Target, Post-SET domain-containing protein: MSDVVEFKSAFDAVRFALCYSSQQYGETMLAKRLRGESIGTGMGLVGLDGAGQAGEIRRHLWDLPELHLSVIVARAAPRDLPCSCGAACCSGRTPNLEWKAAIGWLTQASAAYCSGFSHFRVRRAIIERLFGVKCDLVEIAQDCDAHVNTVSKQNAAVRKWIEGDKKSGEAGVEGLAWSVIERRFSELGLAAGTNDCLTMVCFAHNNPPYSIHVIRASEAKKPAKAGFFVASIRPC

Starting minibinder: SSEEEELENEIEFLKELLELFSNIKVKDKEEKERWLERLRKVYEEKKGGKEVVFDFQNMPDELWDAYKAFKRKFRKRLKKKQ

Backbone model:
């Protein structure tokens, strides 16, 4: 029960597990699930990647609904991995298929939040940007042959869905997803076991435009806000 | 004129894009070839001086990253000419 090193936060635990399995050949079961591919019978218990602690964390991620899993993977997984092929990858890096699958899933789901007709490539670029890809909205508009006003409106809608509204204190899907896994890992002793850990988020290298404020435990107001957004999916 | 220059830039853009895409492997080779044939027809019509609008959003997904990178490089080239 206490023979496993406790992580500083749920984010660190998830990041560790998602980085660790990046050394495996081929496509992981998480990536296949997020793309909707057939996995066969018994896949929930058999065929999960990773050994030891990384495998345990991945099993808990597997129990999440696709929306929560996708947001957590998009935030915590590295966007690329070291490439062992040598010849086909000029940079020595290859795209992380788990990250790309999470982005793909969120792109499909985001259609419900974009008014009027929207192209999935615009939505995908917005979502990639939200999770750390450096690209301004004018550049997205140029890349996707879209009007910048359209991109801006869709960006605002997707951002509100994922991140919520800091002015009103509204939690987004990401906040809810993290509160679920943070509680679960705290109960299991996988992540540092105080309520104060719910207020600290140490960002991985994938999240450069996302700011985290470390706040004191006496000022923390969690997790009542995190349970707020689960059910609301409406087109505008 | 600037209209003639814009047409020449569009023709050059399409020519270089077709060459780039011919070398990119995709899962559905038949879909890629059908899509490229439509793009090739647009290229020939532009060379003939016709105004043609083409929707690039329907390309096979494997081509999209290369398309974005190419457009960014091509835009930079045009800005340096000015």
């Amino acid at each position: 029960m206490s023979d496993v090193v406790e992580f500083k936060s749920a984010f660190d635990a998830v990041r560790f597990a998602l980085c660790y399995s990046s050394q495996q050949y081929g496509e992981t079961m998480l990536a296949k699930r997020l793309r909707g591919e057939s996995i066969g019978t018994g896949m929930g218990l058999v065929g999960l990647d990773g050994a030891g602690q990384a495998g345990e964390i991945r099993r808990h991620l597997w129990d999440l609904p696709e929306l929560h899993l996708s947001v957590i993977v998009a935030r915590a997984a590295p966007r690329d991995l070291p490439c062992s092929c040598g010849a086909a990858c000029c940079s020595g890096r290859t795209p992380n298929l788990e990250w790309k699958a999470a982005i793909g899933w969120l792109t499909q789901a985001s259609a419900a939040y974009c008014s009027g007709f929207s192209h999935f490539r615009v939505r995908r670029a917005i979502i990639e940007r939200l999770f750390g890809v450096k690209c301004d909205l004018v550049e997205i508009a140029q890349d996707c042959d879209a009007h910048v006003n359209t991109v801006s409106k869709q960006n605002a809608a997707v951002r509100k869905w994922i991140e919520g509204d800091k002015k009103s204190g509204e939690a987004g899907v990401e906040g809810l997803a993290w509160s679920v896994i943070e509680r679960r890992f705290s109960e299991l002793g996988l992540a540092a076991g105080t309520n104060d850990c719910l207020t600290m988020v140490c960002f991985a290298h994938n999240n450069p435009p996302y700011s985290i404020h470390v706040i004191r435990a006496s000022e923390a107001k969690k997790p009542a806000k995190a349970g707020f957004f689960v059910a609301s999916i409406r087109p505008c | 004129s600037s209209e003639e220059e814009e047409l020449e830039n569009e023709i050059e853009f399409l020519k270089e894009l077709l060459e780039l895409f011919s070398n990119i492997k995709v899962k559905d080779k038949e879909e890629k070839e059908r899509w490229l044939e439509r793009l090739r027809k647009v290229y020939e019509e532009k060379k003939g001086g016709k105004e043609v609008v083409f929707d690039f959003q329907n390309m096979p997904d494997e081509l999209w990253d290369a398309y974005k990178a190419f457009k960014r490089k091509f835009r930079k080239r045009l800005k340096k000419k000015q």

Nothing was measured in a lab: the structures were predicted, and each effect was judged from the computed interface.

## Mutant 1: D61->E

D61, in the binder's third helix, formed salt bridges with the target's R121 and R124. With D61->E, predicted binding was essentially unchanged, and the starting design remained the working design. The pose shifted, but glutamate kept both bridges, suggesting that the charge mattered more than the side chain's length.

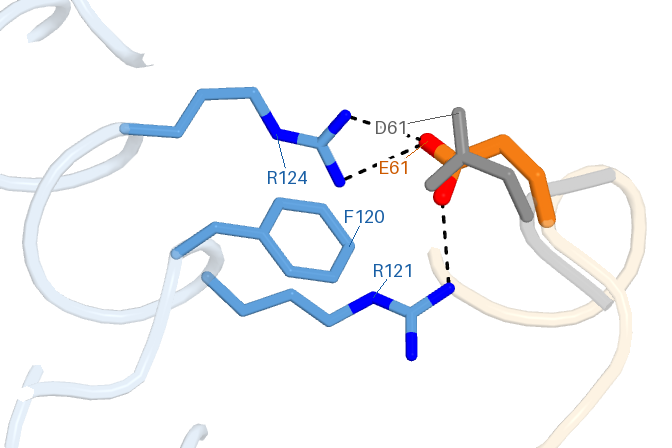
D61->E beside the target's F120, R121 and R124, with the old side chain gray, the new one orange and target residues blue. Each close-up shows one of several predicted models, with close polar atoms joined by dashes; some don't hold up in repeat predictions, and the text doesn't count them.

## Mutant 2: Q57->E + P60->L

The binder's loop residue Q57 packed against the target's H119 and hydrogen-bonded to H119, R121 and the backbone of C144. Nearby P60 only grazed R121. The pair was predicted to weaken binding greatly and was dropped. No reliable pose emerged. Glutamate lacks glutamine's side-chain hydrogen-bond donor and leucine loosens a proline-stiffened loop, so either could have been responsible.

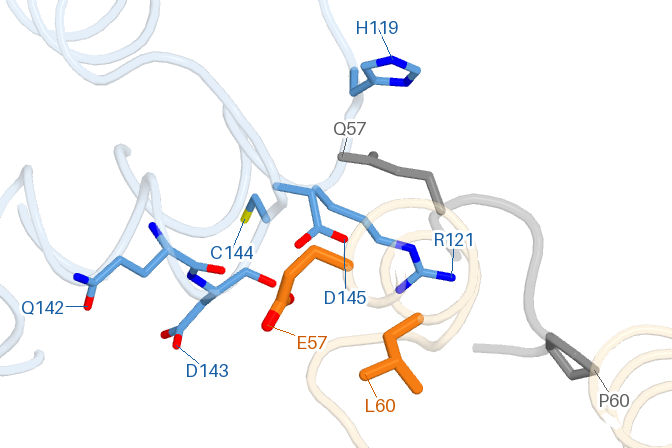
Q57->E + P60->L overlaid on the earlier pose, near the target's H119, R121 and C144.

## Mutant 3: K25->P + R75->I

K25, in a binder loop, had no lasting target contact, while R75 in helix 3 brushed the target's Q142. The modelled interface improved, and this mutant became the working design. In a shifted pose, I75 packed against Q142 and P25 stayed off the target. A compact hydrophobic side chain may have suited Q142 better than a flexible charged one, though proline could also have contributed.

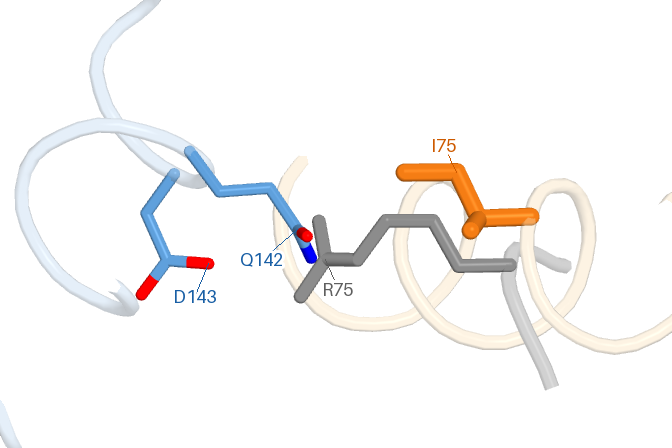
R75->I next to the target's Q142 and D143.

## Mutant 4: F56->L + R72->I

The binder's loop residue F56 lay at the fringe of the target's D145, and R72 in helix 3 formed a salt bridge with the target's D143. This mutant was expected to be a much weaker binder and was discarded. It could not be placed with confidence. Losing the positive charge facing D143 was a plausible cause, but the two substitutions were not separated.

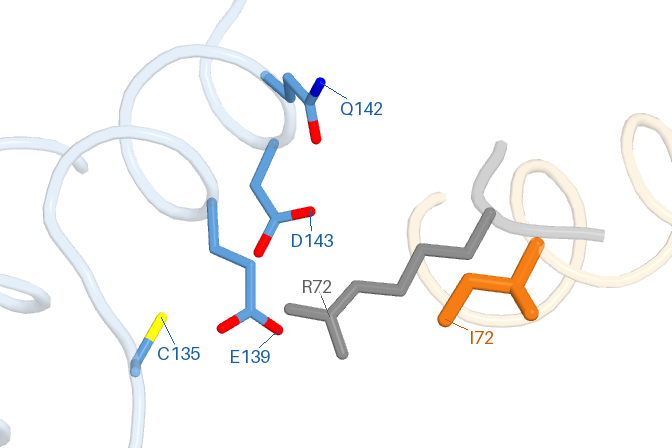
R72->I with the target's C135, E139, Q142 and D143.

## Mutant 5: W64->F

W64, in binder helix 3, packed against the target's R121, D143 and C144. Phenylalanine was predicted to strengthen binding and joined the working design. It kept those partners as the pose shifted. The binder's Q57 gained a backbone hydrogen bond to the target's H119, while D61 and Y67 gained packing on the target's F120 and D145, respectively. The smaller ring probably let its neighbors settle closer.

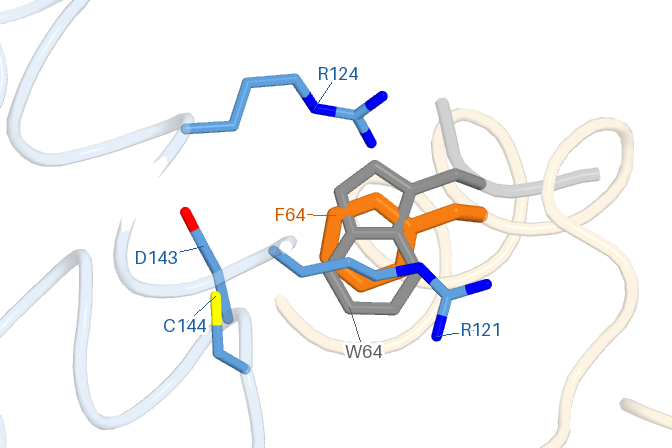
W64->F among the target's R121, R124, D143 and C144.

## Mutant 6: F64->L + R72->Y

The binder's F64 rested on the target's R121, D143 and C144, and R72 paired with D143. Predicted binding fell sharply, so both residues were retained. The mutant had no dependable pose. It had lost a flat ring at one position and a positive charge at the other, and their separate costs were unknown.

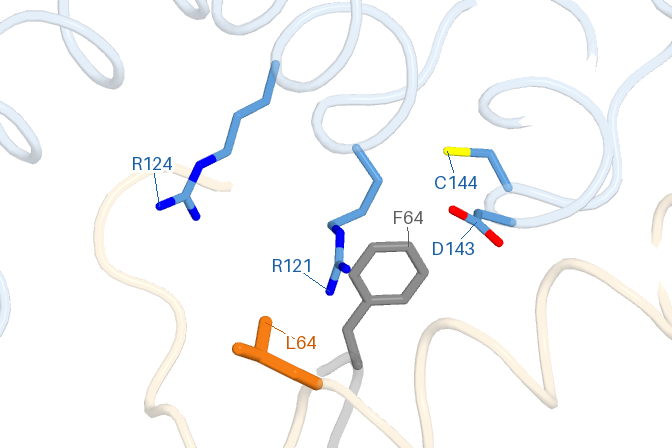
F64->L with the target's R121, R124, D143 and C144.

## Mutant 7: D65->E

D65, in binder helix 3, made no persistent contact with the target. Lengthening it to glutamate was expected neither to help nor to hurt, and the working design stayed as it was. E65 made no lasting contact either, which probably explained the indifference.

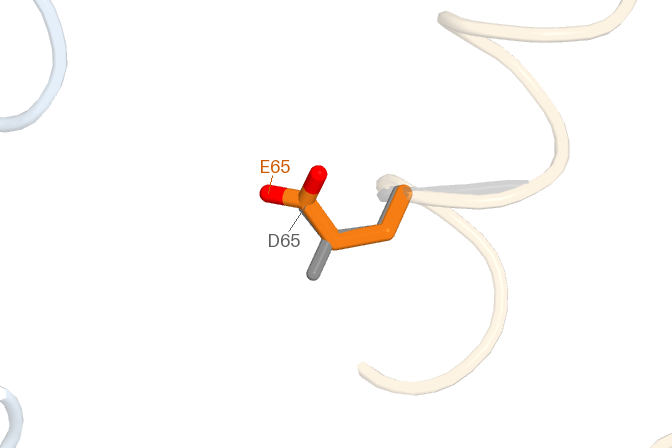
D65->E with the old binder overlaid on the new pose and no target residue close enough to draw.

## Mutant 8: Y67->F

Y67, also in helix 3, hydrogen-bonded to and packed against the target's D145. The modelled interface deteriorated markedly, and tyrosine was kept. The pose moved, leaving F67 with only a glancing contact to the target's D143. Since phenylalanine lacks only the hydroxyl, that group's bond to D145 likely held the ring in place.

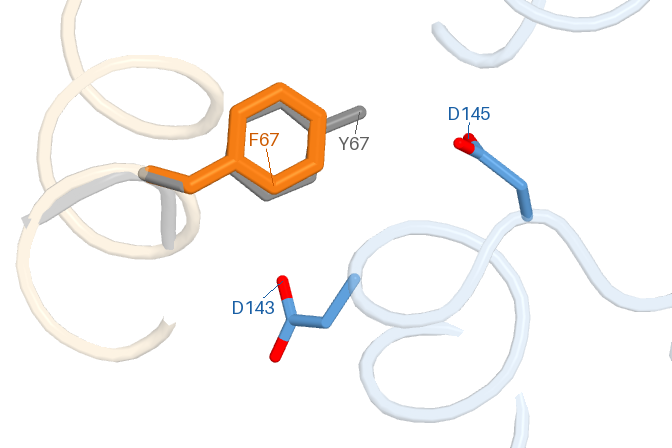
Y67->F near the target's D143 and D145, with the old binder overlaid on the new pose.

## Mutant 9: F56->R + F64->P + I75->L

The binder's F56 skimmed the target's R121 and D145, F64 packed on R121, D143 and C144, and I75 leaned on Q142. Together the substitutions were expected to hurt badly, and none was kept. No convincing pose was found. Proline was a natural suspect because it removes the ring and tends to disrupt helices, but its effect was not isolated.

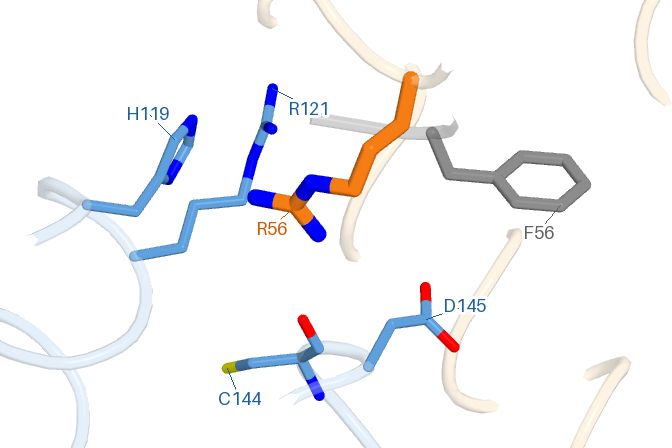
F56->R overlaid on the earlier pose, near the target's H119, R121, C144 and D145.

## Mutant 10: F21->L + V53->E + D65->E

None of these binder residues had a steady target contact: F21 lay in helix 1, V53 in a loop and D65 in helix 3. Predicted binding was improved, and all three substitutions entered the working design. The new residues also stayed off the target, though the binder's Q57 gained a hydrogen bond to the backbone of the target's D145. D65->E had been neutral alone, hinting at an indirect effect of the others, but their contacts offered no explanation.

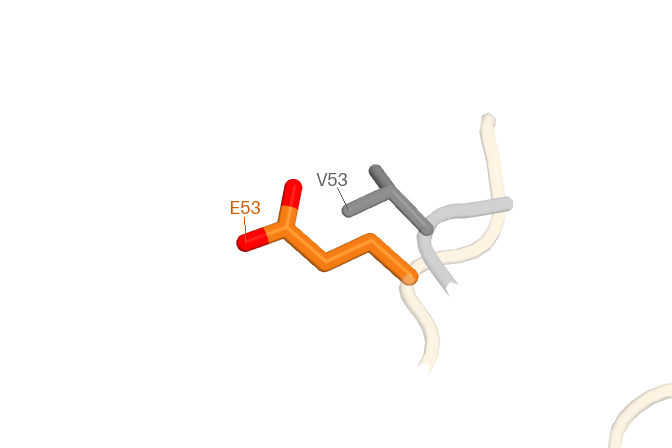
V53->E, with no target residue close enough to draw.

## Mutant 11: F64->Y + I75->M

The binder's F64 sat against the target's R121, D143 and C144, and I75 against Q142. This combination was predicted to weaken binding substantially and was set aside. In a shifted pose, Y64 still packed on R121 and hydrogen-bonded to the backbone of D143, but no longer packed on D143 or C144. M75 lost steady contact with the target. One new hydrogen bond apparently could not offset the lost packing.

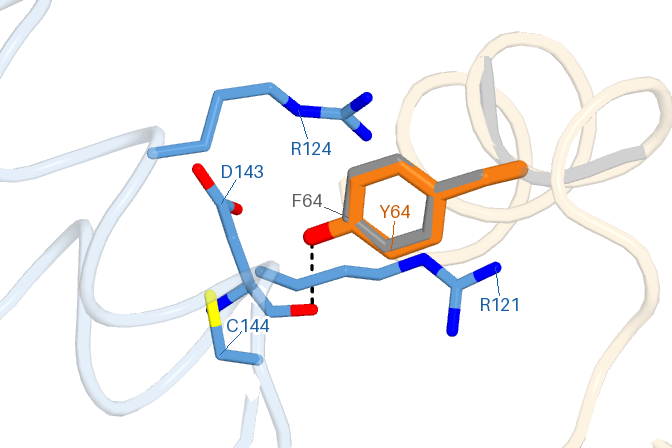
F64->Y among the target's R121, R124, D143 and C144, with the old binder overlaid on the new pose.

## Mutant 12: I75->K

The binder's I75 packed against the target's Q142. With lysine there, predicted binding was reduced, so isoleucine stayed. K75 traded the packing for a hydrogen bond to Q142. Such a bond competes with water and restrains a flexible side chain, which may have made it worth less than the nonpolar contact.

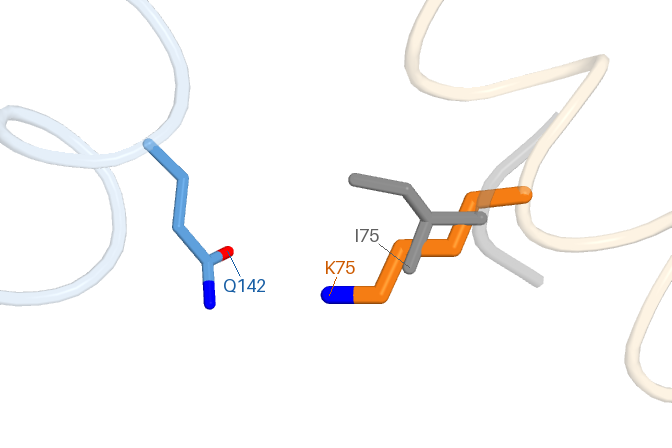
I75->K beside the target's Q142.

## Mutant 13: D61->N

The binder's D61 packed on the target's F120 and bridged to R121 and R124. Asparagine was expected to give a far weaker binder and was not adopted. N61 managed only a hydrogen bond to R121, the pose shifted, and the binder's F64 lost its packing on the target's D143 and C144. With glutamate tolerated earlier, the negative charge appeared to be the essential feature.

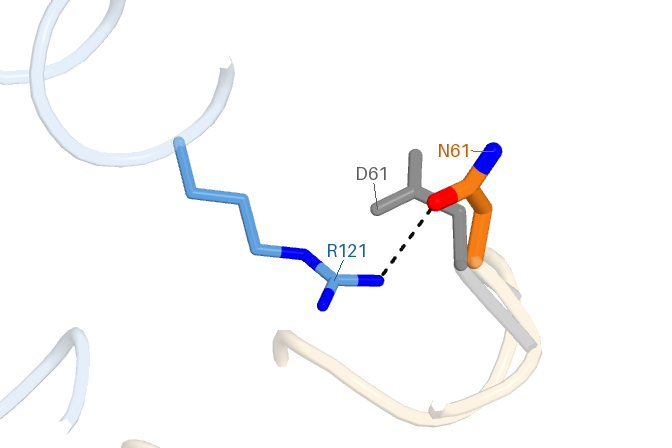
D61->N beside the target's R121, with the old binder overlaid on the new pose.

## Mutant 14: F56->R + F64->L + K68->N

The binder's F56 lightly touched the target's R121 and D145, F64 packed on R121, D143 and C144, and K68 in helix 3 lay against D143. The modelled interface deteriorated severely, leaving the working design unchanged. The pose was too uncertain to interpret. Stripping both a ring and a lysine from around D143 may have contributed, as may the new loop arginine.

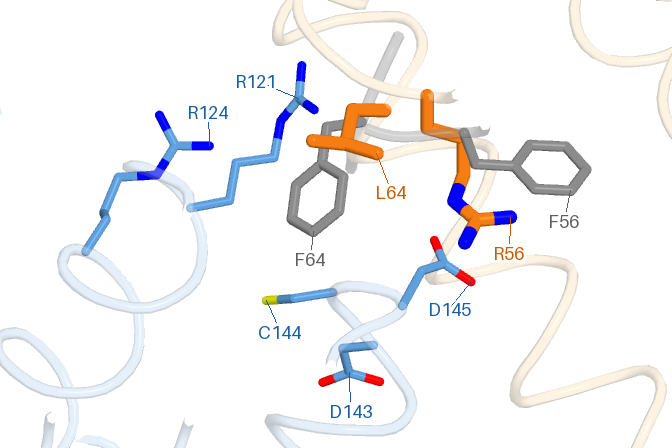
F56->R and F64->L overlaid on the earlier pose, with the target's R121, R124 and D143 to D145.

## Mutant 15: F64->L + I75->L

The binder's F64 covered the target's R121, D143 and C144, while I75 contacted Q142. The two leucines were expected to hurt considerably and were rejected. No trustworthy pose resulted. Both positions remained hydrophobic, so shape probably mattered too, although neither leucine was tested alone.

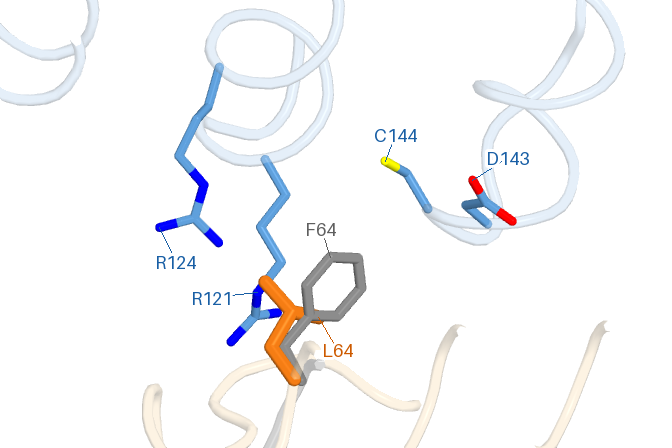
F64->L overlaid on the earlier pose, among the target's R121, R124, D143 and C144.

## Mutant 16: R72->Q

The binder's R72 formed a salt bridge with the target's D143. Glutamine cut predicted binding drastically, and arginine was retained. This single substitution left no well-defined pose, suggesting that a neutral polar group could not replace arginine's charge and reach.

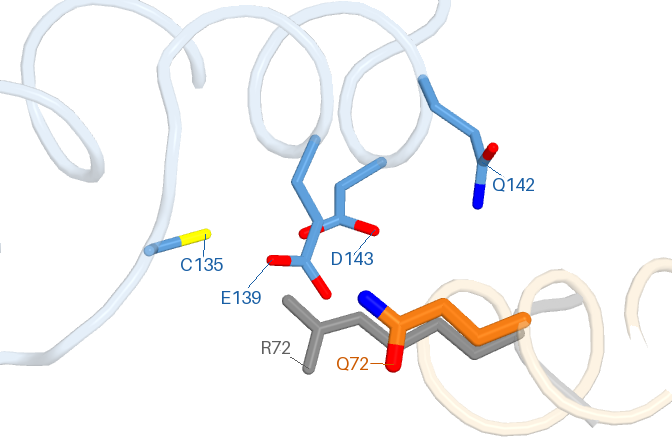
R72->Q overlaid on the earlier pose, near the target's C135, E139, Q142 and D143.

## Mutant 17: P60->H + R72->H + I75->Q

The binder's P60 grazed the target's R121, R72 paired with D143, and I75 packed on Q142. The mutant was predicted to bind much more weakly and was not carried forward. It lacked a credible pose. Shorter, mostly neutral histidine probably could not preserve R72's salt bridge, though the other substitutions may have added to the loss.

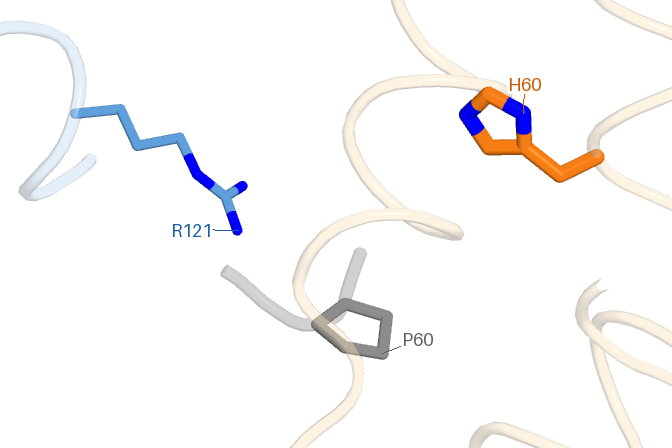
P60->H overlaid on the earlier pose, beside the target's R121.

## The final design and what the target wants

The best design was mutant 10, carrying F21->L + K25->P + V53->E + W64->F + D65->E + R75->I. Its interface was confidently modelled, and it was predicted to bind far better than the starting design.

Final sequence: SSEEEELENEIEFLKELLELLSNIPVKDKEEKERWLERLRKVYEEKKGGKEVEFDFQNMPDELFEAYKAFKRKFIKRLKKKQ

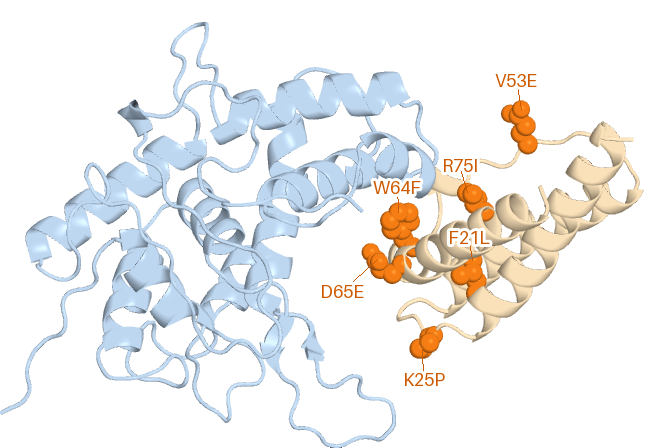
The final complex, with the target pale blue, the binder pale orange and side chains that differ from the start as orange spheres.

The predictions favored a binder whose helix 3 matched two oppositely charged patches on the target. Facing the target's R121 and R124, binder position 61 needed an acidic side chain. Facing the target's D143 and D145, the binder did best with arginine at 72 and tyrosine at 67. It also kept K68 against D143 and K71 bridging to D145, though neither was tested alone.

Between the patches, phenylalanine was favored over tryptophan at binder position 64, while leucine, tyrosine and proline appeared only in much poorer combinations. At 75, isoleucine packing on the target's Q142 was preferred to lysine. In the preceding binder loop, Q57 and the backbone of M59 supplied hydrogen bonds to the target.

The predictions argued most clearly against neutralizing binder position 61 or 72 and against removing the hydroxyl of Y67. They also cautioned against trading close packing for a lone hydrogen bond.